# Shaping a nanobody against an Actinomycetes glutaredoxin

Target glutaredoxin: MNGDDHPHHRAAEPQLVVYGTGWCPDVRRSRALLDEAGIAYTYVDLDADETATELVRQLQRGQRRVPTLLWPDGSFLVEPTDDQLRAHLDPRGRKPADLAG

Starting nanobody (VHH): AVQLQASGGGFVQPGGSLRLSCAASGFSSALLYEGWFRQAPGKEREFVSYISLSDGSTYYADSVKGRFTISRDNSKNTVYLQMNSLRAEDTATYYCAKSPIMPRYSNVELLLYWGQGTQVTVSS

The site spans target strand residues such as Val17, Thr42 and Leu70, a helix bearing Thr51 and Leu55, and loops carrying Asp49 and Pro72. Every structure here is computed, and every effect on binding is a prediction drawn from the modelled interface, not a measurement.

Numbering is sequential along each chain and follows no antibody scheme. All substitutions are in the binder, whose variable loops are CDR1, CDR2 and CDR3. Each trial modifies the best design so far, called the reference, and is compared with it.

## Trial 1: serine 29 to arginine

Q: In CDR1, the backbone of Ser29 hydrogen-bonds to target Asp49. Does arginine here improve predicted binding?

A: Yes, an improvement, and the variant becomes the reference. Arg29 lies against target Thr42 and hydrogen-bonds to the backbone of target Tyr43, while binder Ala30 leaves target Val44. The longer side chain probably helps by reaching the strand.

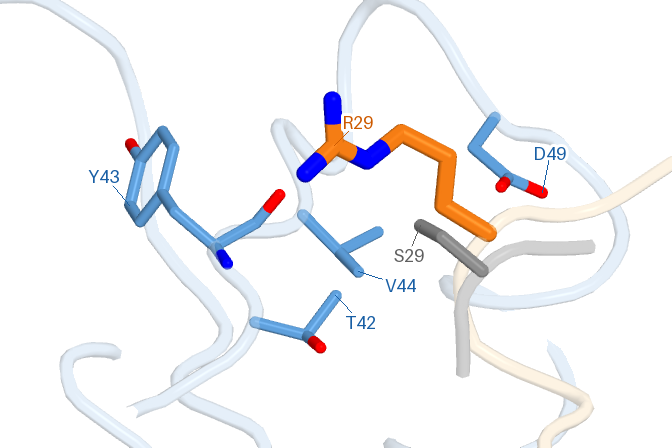
Serine 29 (gray) to arginine (orange), with target Thr42, Tyr43, Val44 and Asp49 (blue). These views use one predicted model apiece and draw its polar contacts as dashes; the description keeps to bonds found in a majority of the models.

## Trial 2: serine 28 to threonine

Q: Ser28 in CDR1 hydrogen-bonds to target Asp49 and rests against Thr51. In what direction, if any, does threonine move predicted binding?

A: Sharply downward, so serine stays. The model cannot place the variant reliably. Threonine keeps the hydroxyl, which suggests that its added methyl group is hard to accommodate.

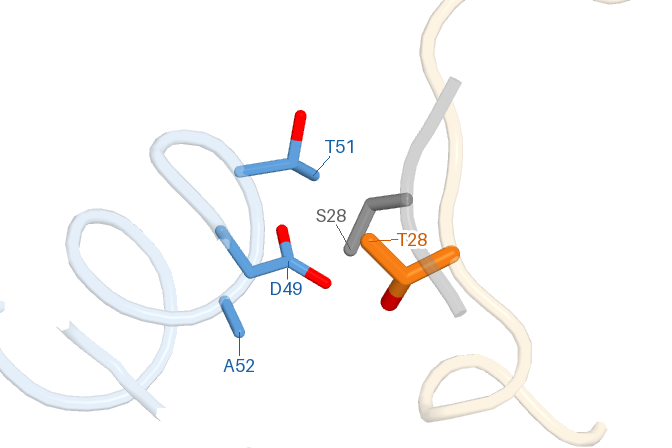
Serine 28 to threonine, with target Asp49, Thr51 and Ala52.

## Trial 3: leucine 111 to proline

Q: Leu111 in CDR3 sits against target Leu55 and Leu59. Is proline a predicted upgrade or downgrade?

A: A downgrade, and leucine stays. Pro111 meets target Leu55 and Gln58, while binder Leu110 takes up target Leu59 and Leu70. Binder Asn107 loses its hydrogen bond to the backbone of target Gly74. The rigid ring may rearrange the loop while covering the hydrophobic patch less well.

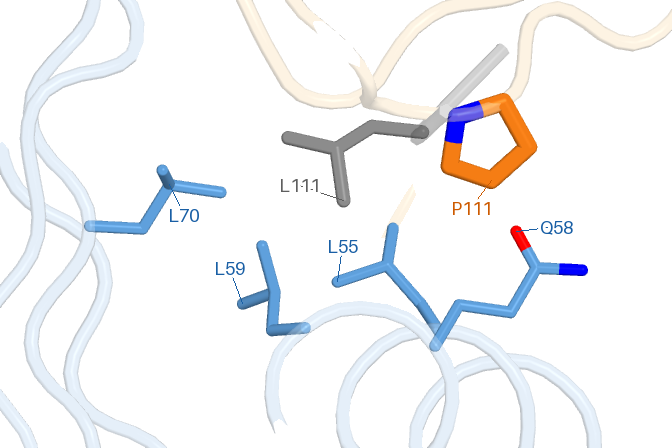
Leucine 111 to proline, with target Leu55, Gln58, Leu59 and Leu70.

## Trial 4: serine 28 to aspartate

Q: Binder Ser28 engages target Asp49 and Thr51. Does aspartate improve complementarity in the modelled interface?

A: No, predicted binding worsens, and the reference stands. No dependable pose emerges, but repulsion between the new carboxylate and target Asp49 is a plausible cause.

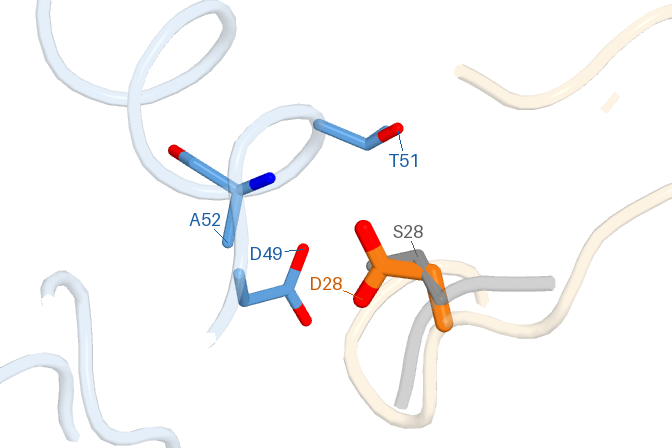
Serine 28 to aspartate, with target Asp49, Thr51 and Ala52.

## Trial 5: arginine 104 to tryptophan, tyrosine 113 to glutamine

Q: In CDR3, Arg104 touches target Leu99 and shares a backbone hydrogen bond with target Ala100. Binder Tyr113 contacts target Thr51 and Leu55 and hydrogen-bonds to Glu54. Are tryptophan at 104 and glutamine at 113 expected to mature affinity?

A: No, they erode predicted affinity, and both are dropped. The pose is too uncertain to interpret, and neither substitution can be blamed alone.

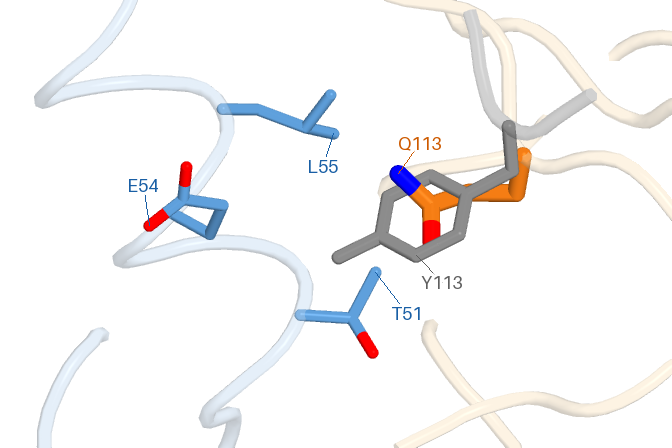
Tyrosine 113 to glutamine, with target Thr51, Glu54 and Leu55.

## Trial 6: alanine 30 to glycine

Q: Ala30 in CDR1 leans on target Tyr19. Does glycine represent an improvement in predicted binding?

A: Yes, and it is carried forward. Gly30 only grazes target Val17 and Val44, but binder Arg29 gains contact with target Val44, and binder Met102 with target Pro14. A smaller, more flexible residue may let other side chains settle closer.

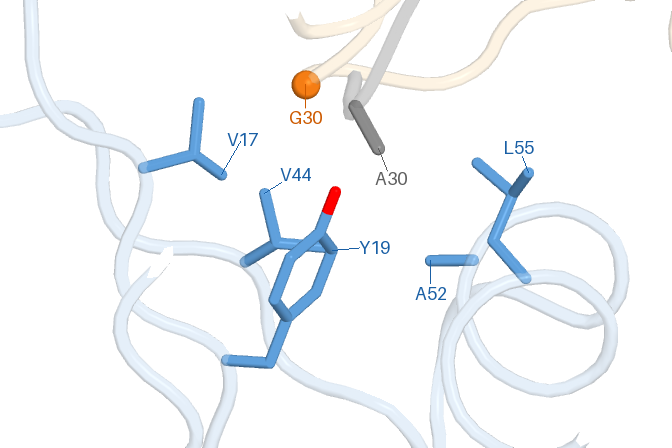
Alanine 30 to glycine, with target Val17, Tyr19 and Val44.

## Trial 7: tyrosine 105 to phenylalanine

Q: Tyr105 in CDR3 lies against target Asp73. Which way, if any, does phenylalanine move predicted binding?

A: It stays about level, so tyrosine remains. Phe105 touches target Pro72 and Asp73, suggesting that the ring supplies the contact and the hydroxyl adds little.

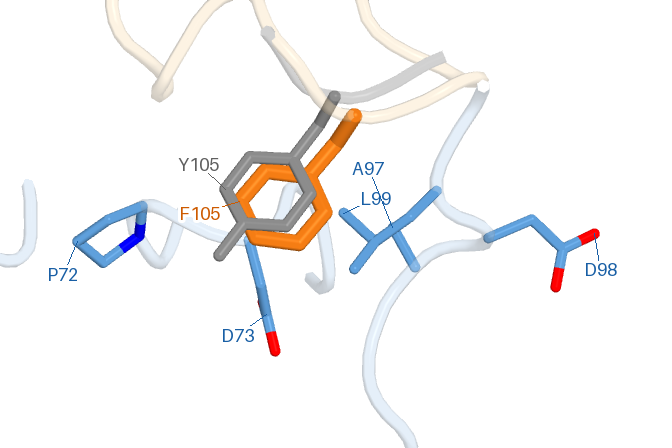
Tyrosine 105 to phenylalanine, with target Pro72, Asp73 and Leu99.

## Trial 8: tyrosine 33 to isoleucine

Q: Tyr33 in CDR1 only brushes target Pro14, Gln15 and Pro72. For predicted binding, is isoleucine an upgrade or a downgrade?

A: A large downgrade, and tyrosine stays. Ile33 contacts target Pro14, but the binder shifts: its Arg29 loses target Val44 and Asp49, and its Leu32 loses target Val17. The aromatic ring may support the loop's shape despite making little direct contact.

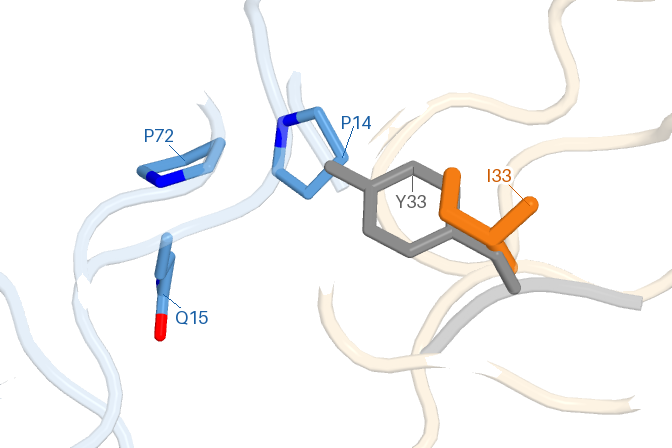
Tyrosine 33 to isoleucine, with target Pro14, Gln15 and Pro72.

## Trial 9: isoleucine 101 to leucine

Q: Ile101 in CDR3 nestles against target Leu70, Pro72 and Gly74. Does leucine improve the modelled fit?

A: No, predicted binding worsens greatly, and isoleucine stays. Leu101 touches the same residues, but the pose moves and binder Leu111 loses target Leu70. The contacts hardly explain so large a drop; the position of the side chain's branch may matter.

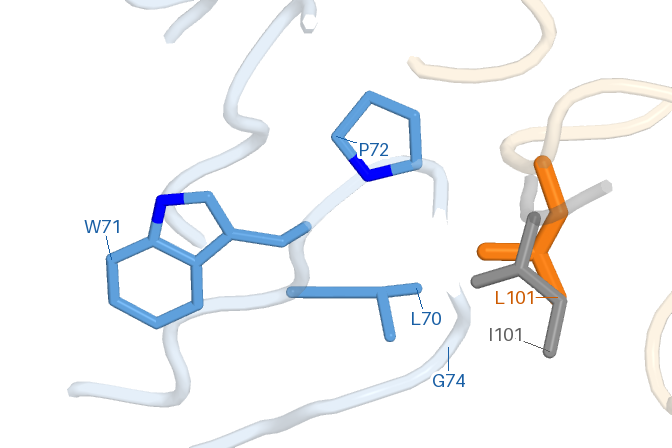
Isoleucine 101 to leucine, with target Leu70, Trp71, Pro72 and Gly74.

## Trial 10: isoleucine 101 to aspartate

Q: Binder Ile101 covers target Leu70, Pro72 and Gly74. Is aspartate predicted to be an affinity-maturing substitution?

A: No, predicted affinity erodes severely, and the variant is set aside. It has no trustworthy pose. Burying a charge against this largely nonpolar patch is probably costly.

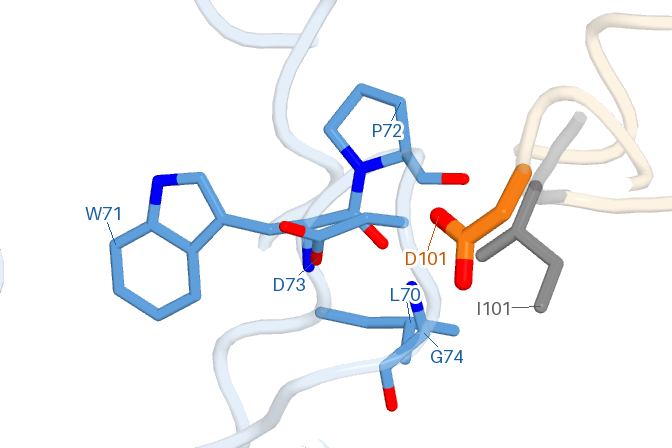
Isoleucine 101 to aspartate, overlaid on the reference pose, with target Leu70, Pro72, Asp73 and Gly74.

## Trial 11: isoleucine 101 to arginine

Q: Does predicted binding improve when arginine replaces binder Ile101 beside target Leu70, Pro72 and Gly74?

A: No, this is a regression, and the reference holds. Of those partners, Arg101 keeps only Gly74. The binder moves, its Leu32 gaining target Glu13 and its Met102 losing target Pro14. A long, charged side chain seems unable to reproduce isoleucine's compact fit.

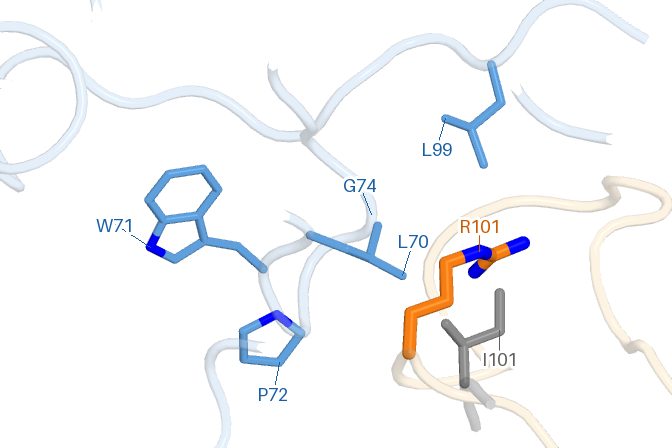
Isoleucine 101 to arginine, with target Leu70, Pro72 and Gly74.

## Trial 12: methionine 102 to asparagine

Q: Met102 in CDR3 touches target Pro14 and Pro72, and hydrogen-bonds backbone to backbone with the latter. Where does asparagine take predicted binding?

A: It essentially stays put, so the reference is unchanged. Asn102 gives up the packing but keeps the backbone bond, which may be what matters here. Binder Arg29 trades its backbone bond to target Asp49 for a salt bridge with target Glu13.

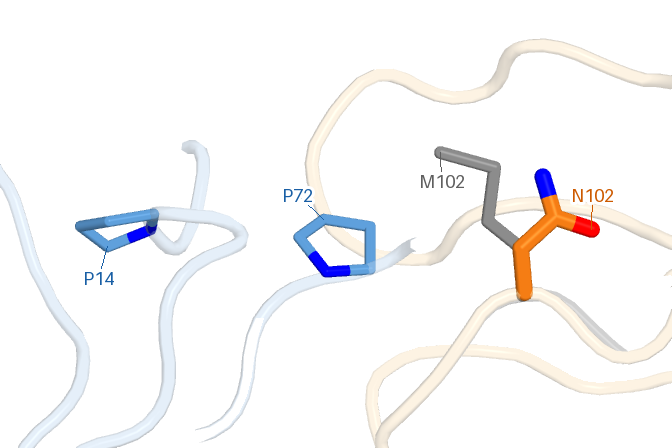
Methionine 102 to asparagine, with target Pro14 and Pro72.

## Trial 13: glycine 56 to alanine

Q: Gly56 in CDR2 makes no lasting contact with the target. Is alanine a predicted upgrade or downgrade?

A: Neither; it is a sideways move, and glycine stays. Ala56 also finds no consistent partner, so its methyl group probably lies outside the interface.

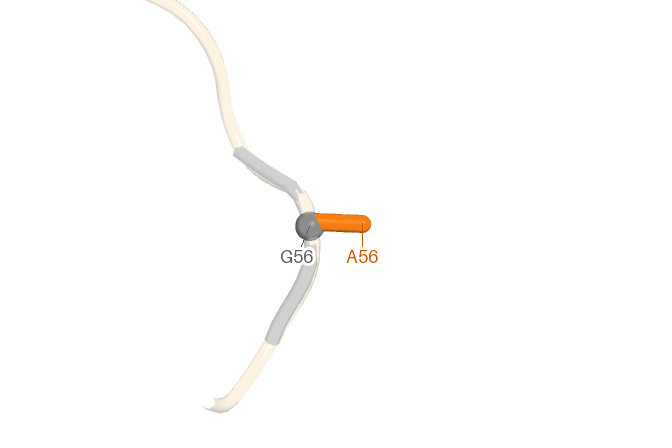
Glycine 56 to alanine, with the reference binder overlaid on the new pose and no target residue near enough to draw.

## Trial 14: methionine 102 to leucine, tyrosine 113 to leucine

Q: In CDR3, Met102 contacts target Pro14 and Pro72, while binder Tyr113 rests on target Thr51 and hydrogen-bonds to its backbone. Does leucine at both positions improve modelled complementarity?

A: Yes, predicted binding improves, and both enter the reference. Leu102 keeps the packing and backbone bond with target Pro72, whereas Leu113 only skims target Thr51. The binder repositions so that target Glu13 gains a salt bridge with binder Arg29, contact with binder Leu32 and a hydrogen bond from binder Ser54 to its backbone. That network may explain the gain, though this trial cannot separate the substitutions.

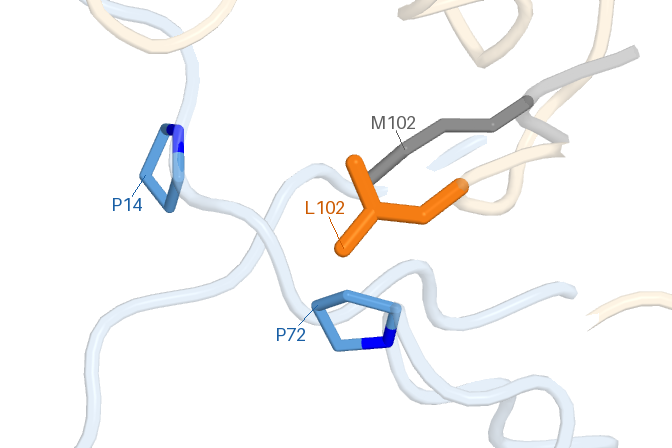
Methionine 102 to leucine, with target Pro14 and Pro72.

## Trial 15: leucine 102 to asparagine

Q: Binder Leu102 holds target Pro72 through packing and a backbone hydrogen bond. Is asparagine expected to mature affinity?

A: No, predicted affinity stays roughly flat, and leucine remains. Asn102 keeps just the backbone bond. Since asparagine matches both methionine and leucine here, the previous gain may owe more to position 113.

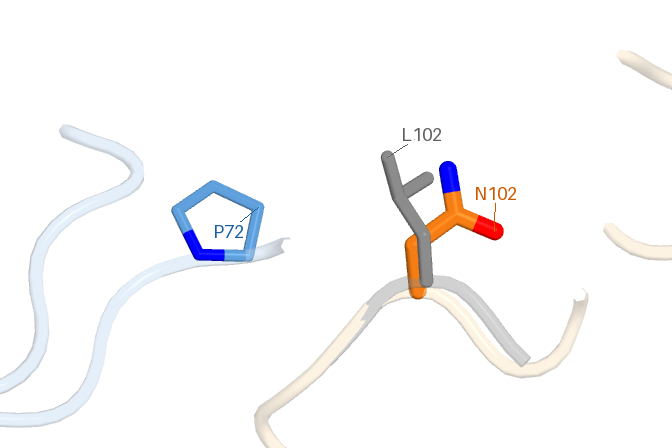
Leucine 102 to asparagine, with target Pro72.

## Trial 16: leucine 53 to histidine, valine 108 to phenylalanine

Q: Leu53 in CDR2 grazes target Glu13, and Val108 in CDR3 contacts target Leu99. Do histidine at 53 and phenylalanine at 108 improve predicted binding?

A: No; it is neither clearly better nor worse, and neither is kept. His53 still grazes target Glu13, while Phe108 has no stable partner. Binder Pro100 gains target Leu55, and the backbone of binder Leu111 bonds to target Gln58, so gains may offset losses.

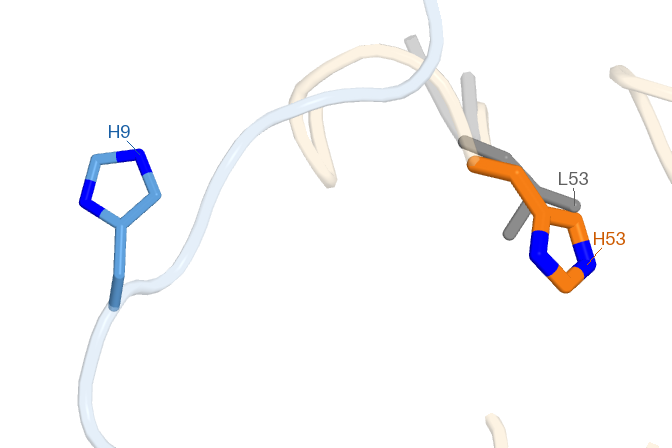
Leucine 53 to histidine, with target His9.

## Trial 17: serine 28 to lysine

Q: Binder Ser28 still hydrogen-bonds to target Asp49 and touches Thr51. In what direction, if any, does lysine move predicted binding?

A: Steeply downward, so serine stays. Lys28 touches target Asp49 without the hydrogen bond. The pose changes, and binder Arg29, Leu32 and Ser54 all lose target Glu13. Lysine's bulk apparently outweighs any benefit of an opposite charge beside the aspartate.

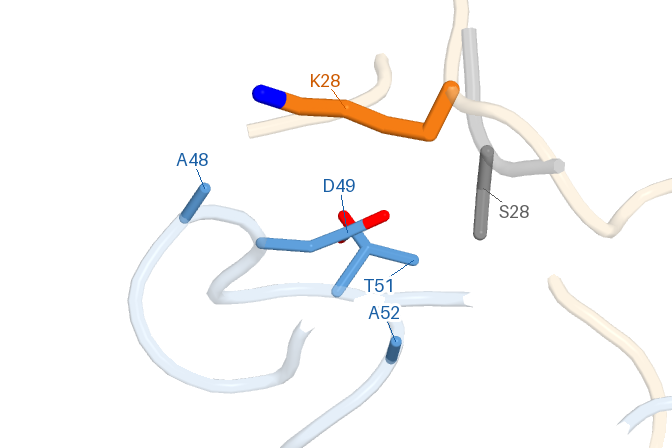
Serine 28 to lysine, with target Ala48, Asp49, Thr51 and Ala52.

## Trial 18: leucine 111 to aspartate

Q: Binder Leu111 now lies against target Leu59 and Leu70. Is aspartate an upgrade or a downgrade for predicted binding?

A: A downgrade, and leucine stays. Asp111 merely brushes target Gln58. The displaced binder picks up target Ala12 and Pro14, but its Arg29 and Leu32 lose target Glu13. As with proline, giving up leucine's fit on this hydrophobic patch is the likely cost.

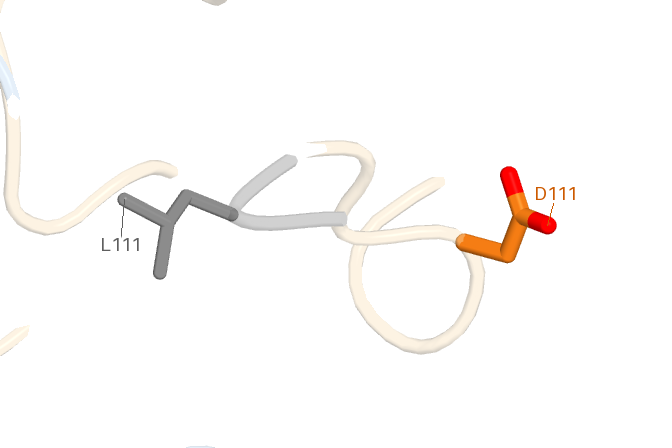
Leucine 111 to aspartate, with the reference binder overlaid on the new pose and no target residue near enough to draw.

## Trial 19: serine 28 to arginine, leucine 31 to isoleucine

Q: In CDR1, Ser28 engages target Asp49 and Thr51, while binder Leu31 lightly touches target Thr51 and Leu55. Do arginine at 28 and isoleucine at 31 improve modelled complementarity?

A: No, predicted binding worsens greatly, and both are dropped. The model settles on no reliable arrangement. Crowding at position 28 would fit the earlier trials, but Ile31 may contribute.

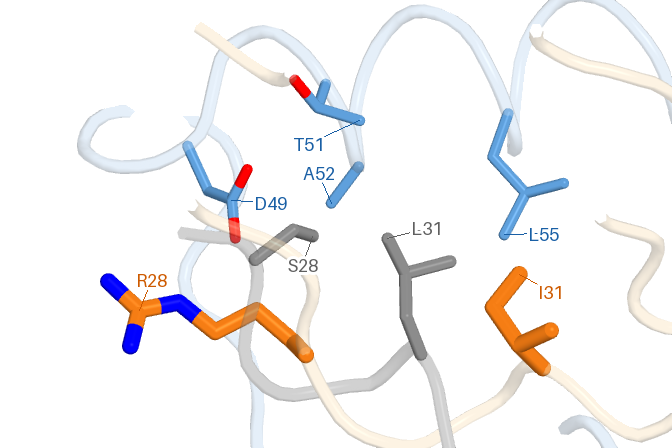
Serine 28 to arginine and leucine 31 to isoleucine, with target Asp49, Thr51, Ala52 and Leu55.

## The resulting design

The best design comes from trial 14 and carries serine 29 to arginine, alanine 30 to glycine, methionine 102 to leucine and tyrosine 113 to leucine. Its predicted binding is far better than the starting design's, and its interface is modelled with moderate confidence.

Final sequence: AVQLQASGGGFVQPGGSLRLSCAASGFSRGLLYEGWFRQAPGKEREFVSYISLSDGSTYYADSVKGRFTISRDNSKNTVYLQMNSLRAEDTATYYCAKSPILPRYSNVELLLLWGQGTQVTVSS

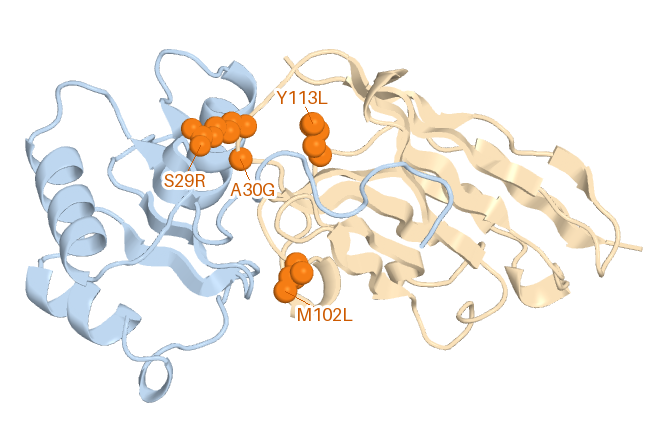
The whole final complex, with the target pale blue, the binder pale orange and the side chains that differ from the start as orange spheres.

## What this target wants from a binder

In CDR1, the predictions favor a small serine at 28 to hydrogen-bond with target Asp49, arginine at 29 to reach target Thr42 and Glu13, and glycine at 30. Tyrosine is preferred to isoleucine at 33, perhaps as structural support. Binder Leu32 and Ser54 also contact target Glu13, though neither is varied here.

In CDR3, they favor hydrophobic side chains of a particular shape: isoleucine at 101 against target Leu70, Pro72 and Gly74, and leucine at 111 against target Leu59 and Leu70. Position 102 appears to work through its backbone bond to target Pro72 and accepts methionine, leucine or asparagine. Either tyrosine or phenylalanine serves at 105, and leucine at 113 is favored alongside leucine at 102.

The predictions argue against enlarging binder residue 28, putting a charge at 101, or placing aspartate or proline at 111. Even conservative substitutions, such as threonine at 28 or leucine at 101, carry a large predicted cost.